User: The target is a Mor transcription activator domain-containing protein, or possibly one domain of it: METMIFKTPCQTERETRDLAIYNEYNALIAVEGQSKTLVTEHLMKKYNIHSAGTIYLIRRRVEKKLEAQKGGINGTK
The starting design is a 93-residue minibinder: SKARELREMIRELRRLLRKIRRRARRLGRAAAERENRRRLEALAYRIIRRLRRIGEDRLAGQVRAHIENNPGVPAEDLAQALIMAAELAKNKL

Backbone model:
């Protein structure tokens, strides 16, 4: 991100939730033998999300944001 | 059976995902995206009708919502989201 962007309360809440889902997913699937399906179902219940597809899309959004940050946008100026 | 129908729909989505990727290589991602999105949406609406015929109305609603509520999402990501939703529904049978 090249400039500071002000965020609404709704944007902040969504981004916080999305990041939490991403981090929890990665931590839970790192357990040897863990089922991606069970982790997905767990997160759906925890965050009141009704589709596994939504969990996937949230994870993709966070991944792309993090990739953009690594791609030099967030590097030392 | 519902399981067989869901397996068939998942196979169709995976075949289309391969075509989505191939077209992006041939035409460039931006140029391919409009056609890839169009093809995915056409398949999704056929899947919605099939799901309703076999009594999977909840999954049919999820497929519709994914298509209609995510207009800016790349076709590749949307296809994978539909696959995940269908896989979970299949596992619950």
């Amino acid at each position: 991100m090249e400039t500071m962007i002000f965020k609404t309360p709704c944007q902040t809440e969504r981004e916080t939730r999305d990041l939490a889902i991403y981090n929890e997913y990665n931590a839970l699937i790192a357990v040897e033998g863990q089922s991606k399906t069970l982790v997905t179902e767990h997160l759906m219940k925890k965050y009141n999300i009704h589709s596994a597809g939504t969990i996937y899309l949230i994870r993709r959004r966070v991944e792309k944001k993090l990739e953009a940050q690594k791609g030099g946008i967030n590097g030392t100026k | 059976s519902k399981a067989r129908e869901l397996r068939e729909m998942i196979r169709e989505l995976r075949r289309l995902l391969r075509k989505i990727r191939r077209r992006a290589r041939r035409l460039g991602r931006a140029a391919a995206e409009r056609e890839n999105r169009r093809r995915l949406e056409a398949l999704a609406y056929r899947i919605i009708r099939r799901l309703r015929r076999i009594g999977e109305d909840r999954l049919a609603g999820q497929v519709r919502a994914h298509i209609e509520n995510n207009p800016g999402v790349p076709a590749e990501d949307l296809a994978q989201a539909l696959i995940m939703a269908a896989e979970l529904a299949k596992n619950k049978l």
How does it sit?

Expert: Every structure here is computed, as is every verdict on whether binding rises, falls or holds; none is measured. From the binder's third helix, Gln62 hydrogen-bonds to the backbone of target His50 and rests on Ser51, while His66 hydrogen-bonds to Ser51 and lies against Gly53 and Thr54. On its fourth helix, Asp77 forms salt bridges with target Arg60 and Lys64, and Gln80, Ala81, Met84 and Leu88 cover a patch formed by the target's Glu41, Met44, Ala52, Gly53, Tyr56 and Leu57. This design is our reference until a variant beats it.

User: Binder Lys92 only grazes target Glu41. How would K92M change the interaction?

Expert: It likely wouldn't change it, by the prediction, so the reference stays. Met92 makes no lasting contact, and the lysine's marginal one apparently adds little here.

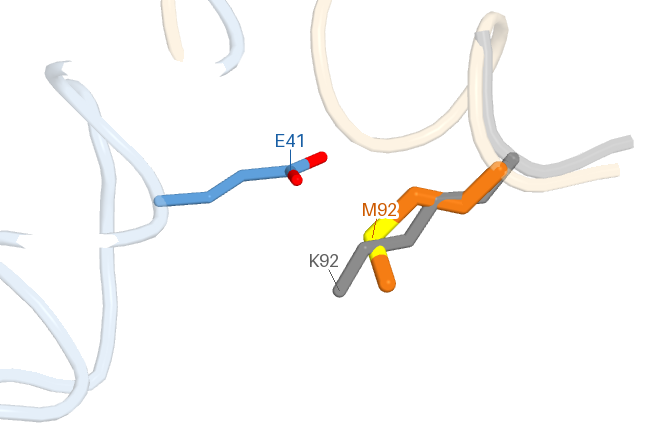
K92M near Glu41, with the old side chain gray, the new one orange and target residues blue. The close-ups each come from a single predicted structure, whose polar contacts are dashed; the text follows the consensus of the predictions, so the two can differ.

User: Gln62 holds target His50 and Ser51, and Ala81 sits on target Gly53 and Leu57. Rate Q62N with A81L: helps, hurts or neutral?

Expert: Hurts, badly, in the prediction. The variant has no reliable docking arrangement. Asparagine shortens the reach and leucine adds bulk, but this pair can't separate those effects.

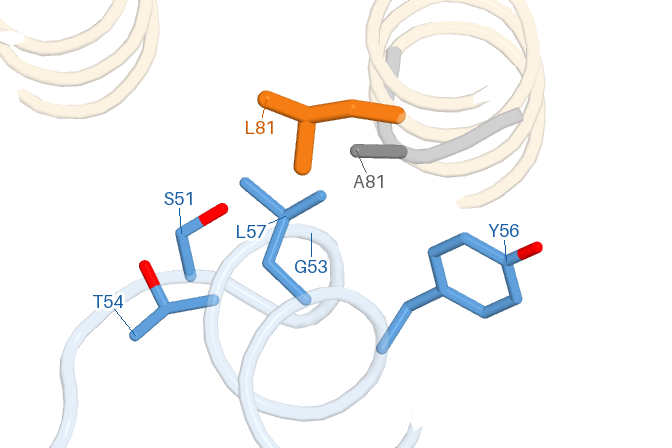
A81L by target Ser51, Gly53, Thr54, Tyr56 and Leu57, with the variant overlaid on the earlier pose.

User: At those same contacts, is Q62H with A81V tolerated without loss of affinity?

Expert: No, predicted affinity drops sharply, again without a dependable pose. Even valine may crowd target Gly53, though the histidine could also be responsible.

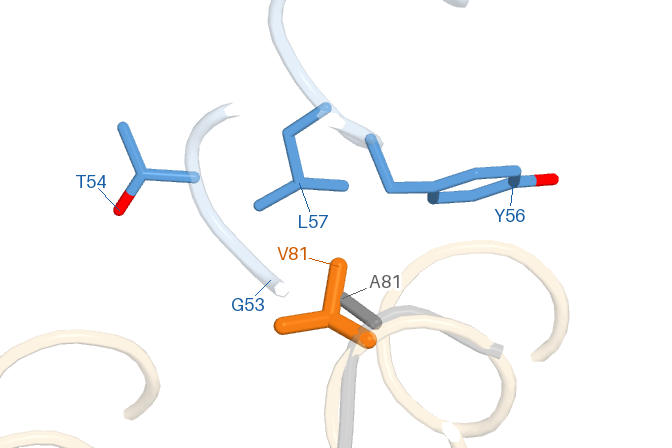
A81V by target Gly53, Thr54, Tyr56 and Leu57, with the variant overlaid on the earlier pose.

User: Leu78, on the fourth helix, just brushes target Leu57. Can the L78F variant out-bind the reference?

Expert: No, it is predicted to fall far short, with no convincing placement. So faint a contact doesn't explain that; perhaps the ring disturbs the binder's own packing.

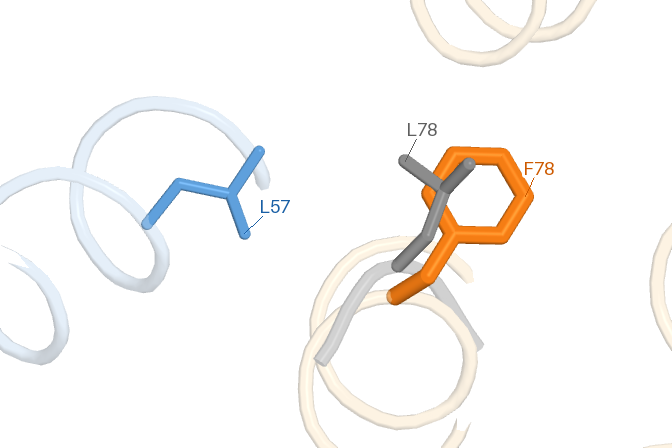
L78F beside target Leu57.

User: His66 hydrogen-bonds to target Ser51 and lies on Gly53 and Thr54. What would H66L do to the interaction?

Expert: It is predicted to strengthen it, and this variant becomes the reference. Leu66 keeps only the packing on Gly53. Glycine leaves the target helix's backbone exposed, and a nonpolar cover may be worth more there than a hydrogen bond that competes with water.

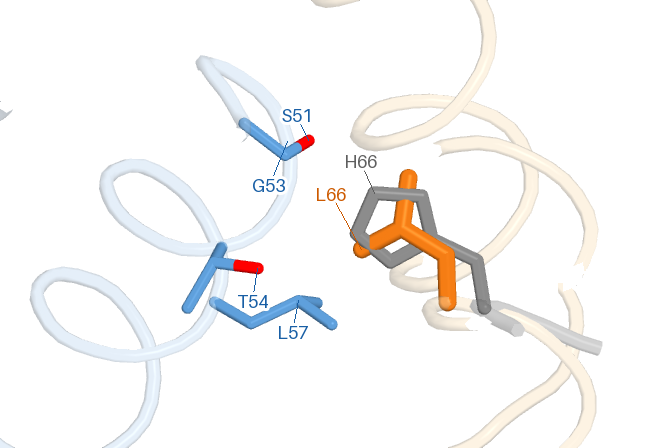
H66L with target Ser51, Gly53, Thr54 and Leu57.

User: Asp77 leans on target Arg60 and pairs with both it and Lys64. Does D77M help, hurt or make no difference?

Expert: It hurts predicted binding severely, and no pose can be trusted. Methionine has no charge to offer those basic residues, which probably removes an anchor.

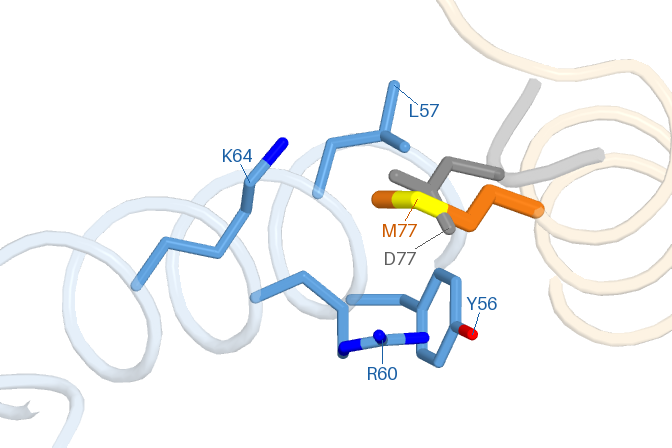
D77M with target Tyr56, Leu57, Arg60 and Lys64.

User: Loop residue Asn70 rests on target Leu57. Is N70L tolerated together with D77Y, which replaces the partner of Arg60 and Lys64?

Expert: No, much of the predicted affinity is lost, and the docking becomes uncertain. Removing the acid could suffice, as D77M suggests, so N70L can't be judged separately.

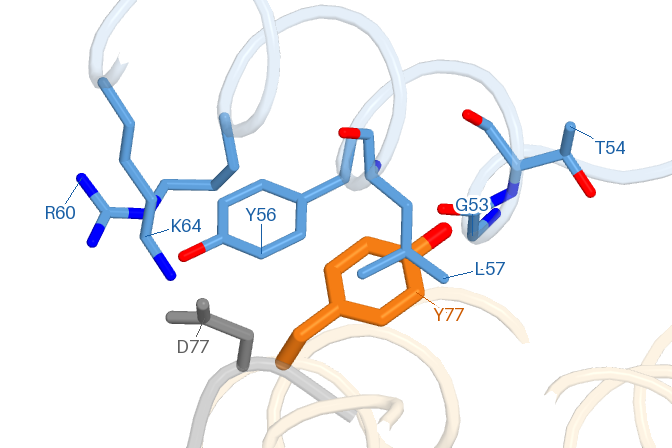
D77Y by target Gly53, Thr54, Tyr56, Leu57, Arg60 and Lys64, with the variant overlaid on the earlier pose.

User: Can D77H, at the same salt bridges, out-bind the reference?

Expert: No, it falls well behind in the model and finds no settled pose. Histidine is polar but not negative, so polarity alone seems insufficient.

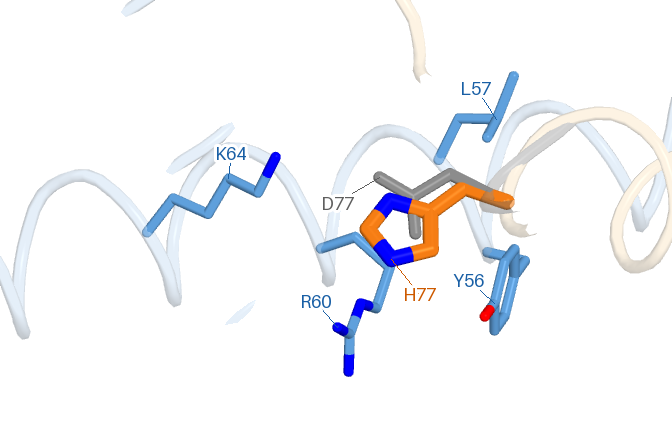
D77H with target Tyr56, Leu57, Arg60 and Lys64.

User: How would A81T alone change things, where alanine meets target Gly53 and Leu57?

Expert: It is expected to weaken binding greatly, leaving no credible pose. Alanine against glycine lets helices approach closely, and threonine's branched side chain probably doesn't fit between them.

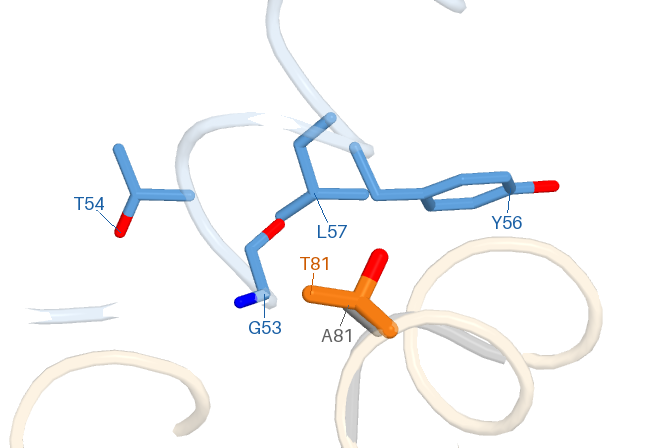
A81T by target Gly53, Thr54, Tyr56 and Leu57, with the variant overlaid on the earlier pose.

User: Asn70 touches target Leu57, and Leu88 lies against target Glu41, Met44 and Ala52. How do you rate N70G with L88Q?

Expert: It hurts, according to the prediction. Gly70 loses hold of Leu57. Gln88 stays on Met44 and Ala52 and hydrogen-bonds to the latter's backbone, but leaves Glu41. A floppier loop or a polar group on a greasy patch could each be the cost.

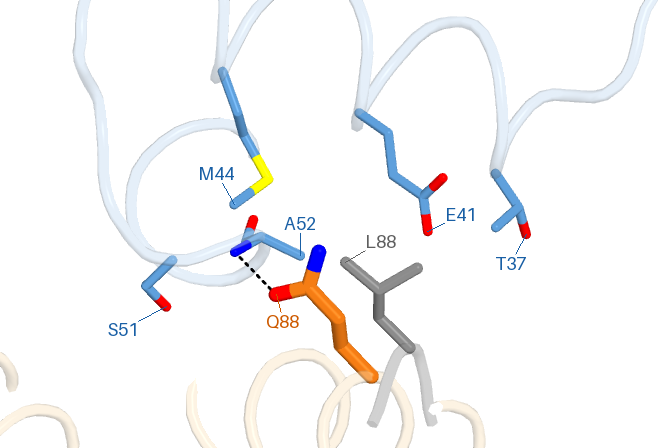
L88Q with target Thr37, Glu41, Met44, Ser51 and Ala52.

User: Leu66 covers target Gly53. Is L66V tolerated?

Expert: No, computed affinity falls steeply. Val66 only skims target Ser51 and Leu57, and binder Leu88 comes off target Met44. Valine seems too short to cover Gly53, so being nonpolar isn't enough.

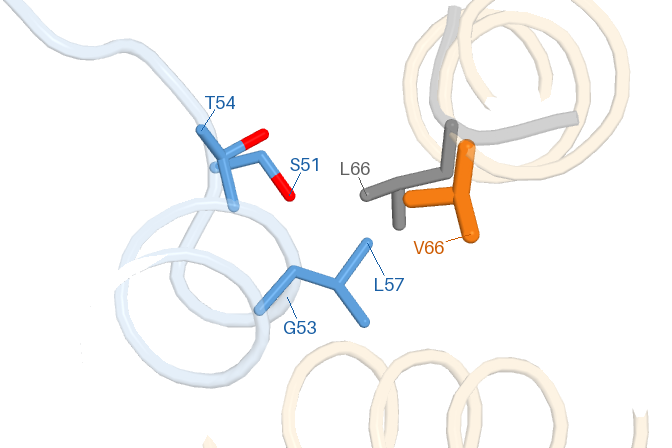
L66V with target Ser51, Gly53, Thr54 and Leu57.

User: Val73, in the binder's loop, makes glancing contact with target Leu57. Can V73L beat the reference?

Expert: No, it is predicted to trail by a long way, without a reliable placement. The contacts don't say why, though a longer side chain might distort the loop.

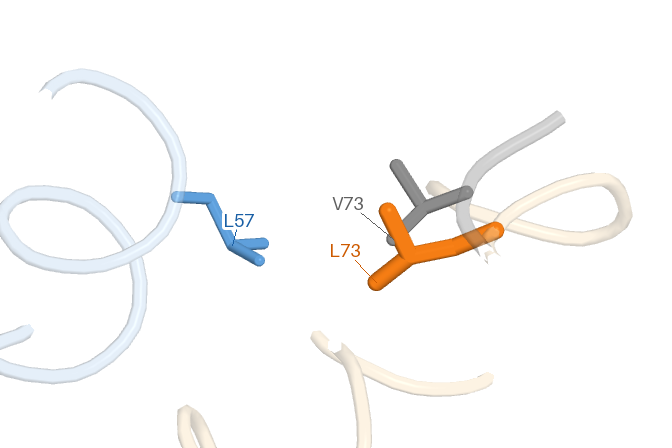
V73L beside target Leu57.

User: Leu88 sits on target Glu41, Met44 and Ala52. How would L88R alter the interaction?

Expert: It would weaken it, in the model. Arg88 forms a salt bridge with Glu41 and keeps Met44, but leaves Ala52, and binder Gln62 loses target His50 and Ser51. The new charge pair apparently can't repay the disturbed fit.

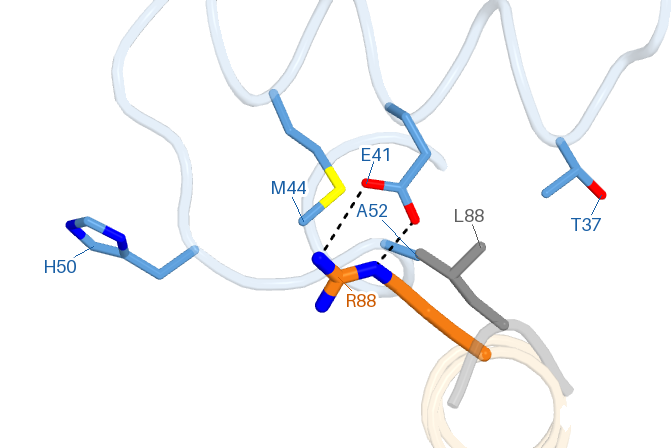
L88R with target Thr37, Glu41, Met44, His50 and Ala52.

User: Rate D77E, at the position that pairs with target Arg60 and Lys64.

Expert: It hurts predicted binding, though less than the earlier swaps there. Glu77 keeps the salt bridges and the packing, so the contacts don't explain the loss. Its longer, more flexible side chain may cost more to hold still.

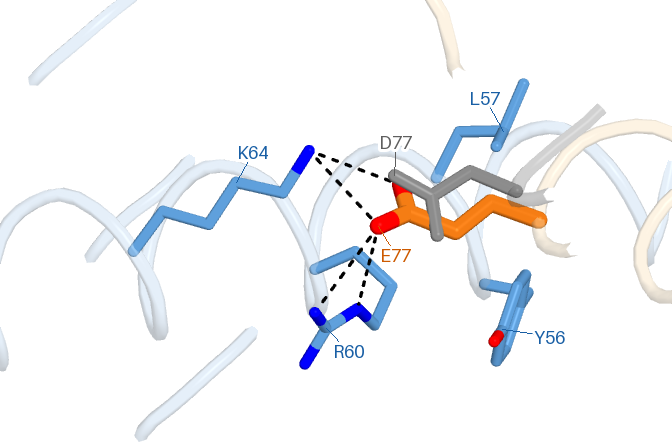
D77E with target Tyr56, Leu57, Arg60 and Lys64.

User: Back at Leu88, against target Glu41, Met44 and Ala52, is L88F tolerated without loss of affinity?

Expert: Yes, and predicted affinity even improves, so the reference now carries H66L and L88F. Phe88 keeps those contacts and reaches target Thr37. A broad nonpolar ring probably fills this patch more completely.

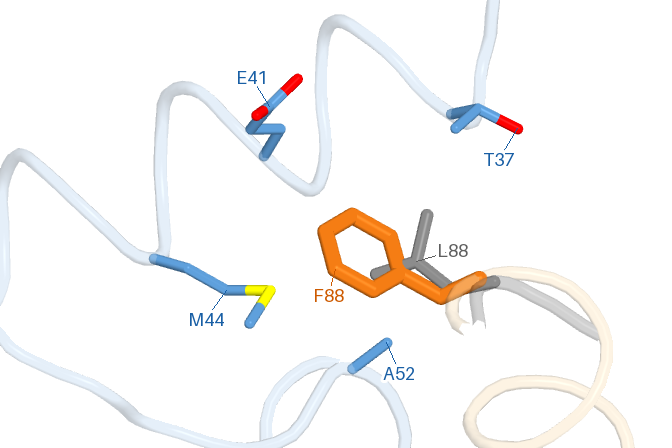
L88F with target Thr37, Glu41, Met44 and Ala52.

User: Leu16, on the first helix, has no regular target contact, and Met84 now rests just on target Tyr56. Can L16A with M84E out-bind the reference?

Expert: Yes, it is predicted to, and both swaps join the reference. Glu84 stays on Tyr56 and gains a salt bridge with target Lys36, while binder Phe88 also reaches target Thr40. Ala16 remains out of contact. The charge pair is a plausible cause, but neither swap is tested alone.

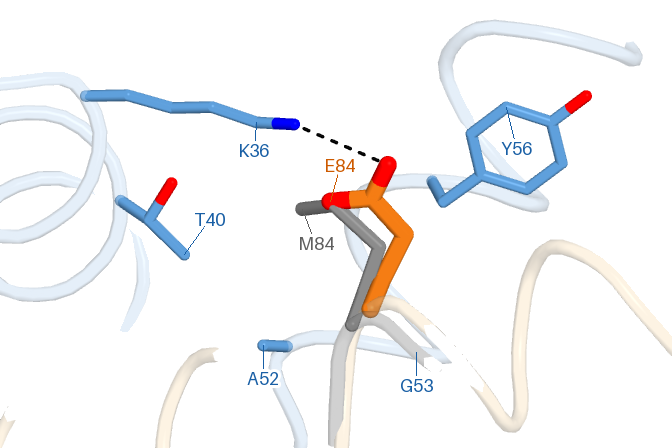
M84E with target Lys36, Thr40, Ala52, Gly53 and Tyr56.

User: Ala81 still lies on target Gly53 and Leu57. How would A81L by itself change the interaction?

Expert: It is predicted to weaken it drastically, with no trustworthy pose. Leucine thus does harm without any swap at Gln62, which supports the idea that this gap is too tight for anything larger than alanine.

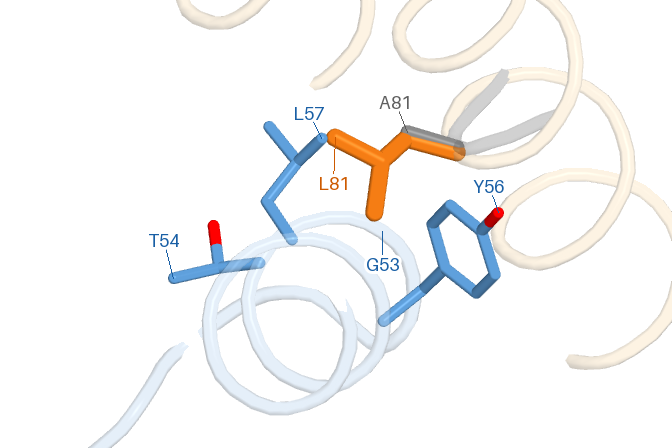
A81L by target Gly53, Thr54, Tyr56 and Leu57, with the variant overlaid on the earlier pose.

User: Gln62 holds target His50 and Ser51, and Asp77 holds target Arg60 and Lys64. Is Q62G with D77Q helpful, harmful or neutral?

Expert: Very harmful, as modelled. Gly62 hardly reaches Ser51, and Gln77 only brushes target Tyr56, Leu57 and Arg60. The backbone hydrogen bond and the salt bridges vanish together, so their shares of the loss are unknown.

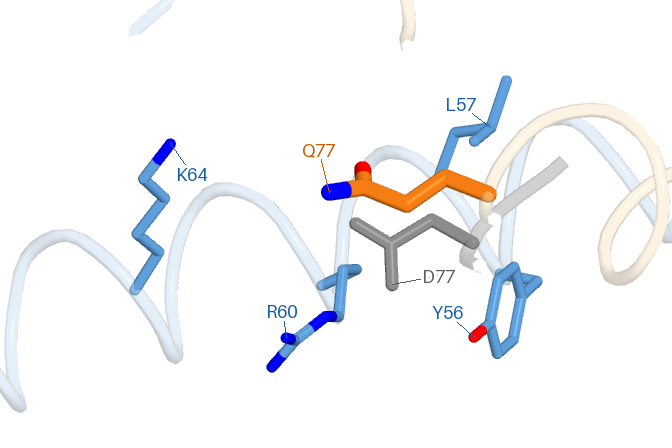
D77Q with target Tyr56, Leu57, Arg60 and Lys64.

User: Neither Ala16 nor Arg46, on the binder's second helix, keeps contact with the target. Is A16M with R46E tolerated?

Expert: Yes, with predicted affinity about unchanged, so the reference stays. Neither new residue engages the target, which probably explains the tie.

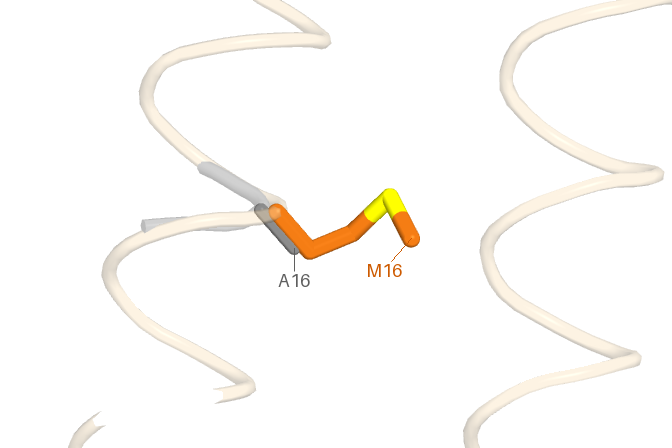
A16M, with no target residue near enough to draw.

User: Which design comes out best?

Expert: The one carrying L16A, H66L, M84E and L88F: SKARELREMIRELRRALRKIRRRARRLGRAAAERENRRRLEALAYRIIRRLRRIGEDRLAGQVRALIENNPGVPAEDLAQALIEAAEFAKNKL
It is predicted to bind far better than the start, with a confidently modelled interface. There, binder Asn91 also hydrogen-bonds to target Thr37, and Lys92 forms a salt bridge with target Glu41.

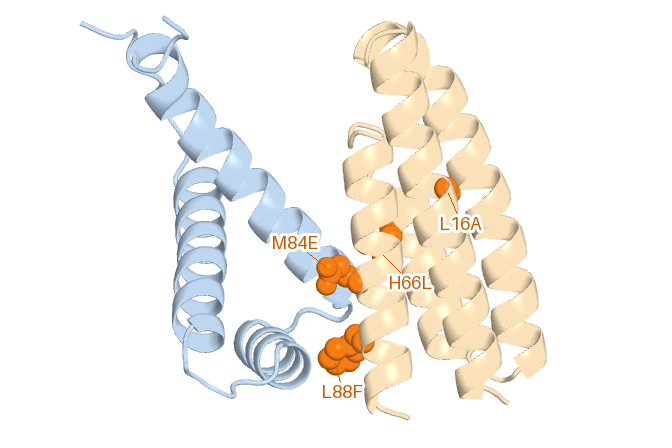
The final complex, with the target pale blue, the binder pale orange and side chains that differ from the start as orange spheres.

User: So what does this target want from a binder?

Expert: The predictions favor a close nonpolar fit flanked by acids. Over target Gly53, they favor leucine at binder position 66 and the small alanine at 81. At 88 they favor phenylalanine, spread across target Thr37, Thr40, Glu41, Met44 and Ala52. Position 77 wants a negative charge facing target Arg60 and Lys64, with aspartate preferred to glutamate. Glutamate at 84 suits target Lys36 and Tyr56, though its evidence comes from a paired swap. The best design also keeps Gln80 on target Tyr56 and Gln62 on the backbone of target His50, neither tested alone.

The predictions argue against enlarging Ala81, removing the charge at 77, shortening Leu66 to valine, or trading nonpolar packing at 88 for arginine's salt bridge. They also discourage extra bulk at Val73 and Leu78: a residue that scarcely meets the target does not necessarily have room to grow.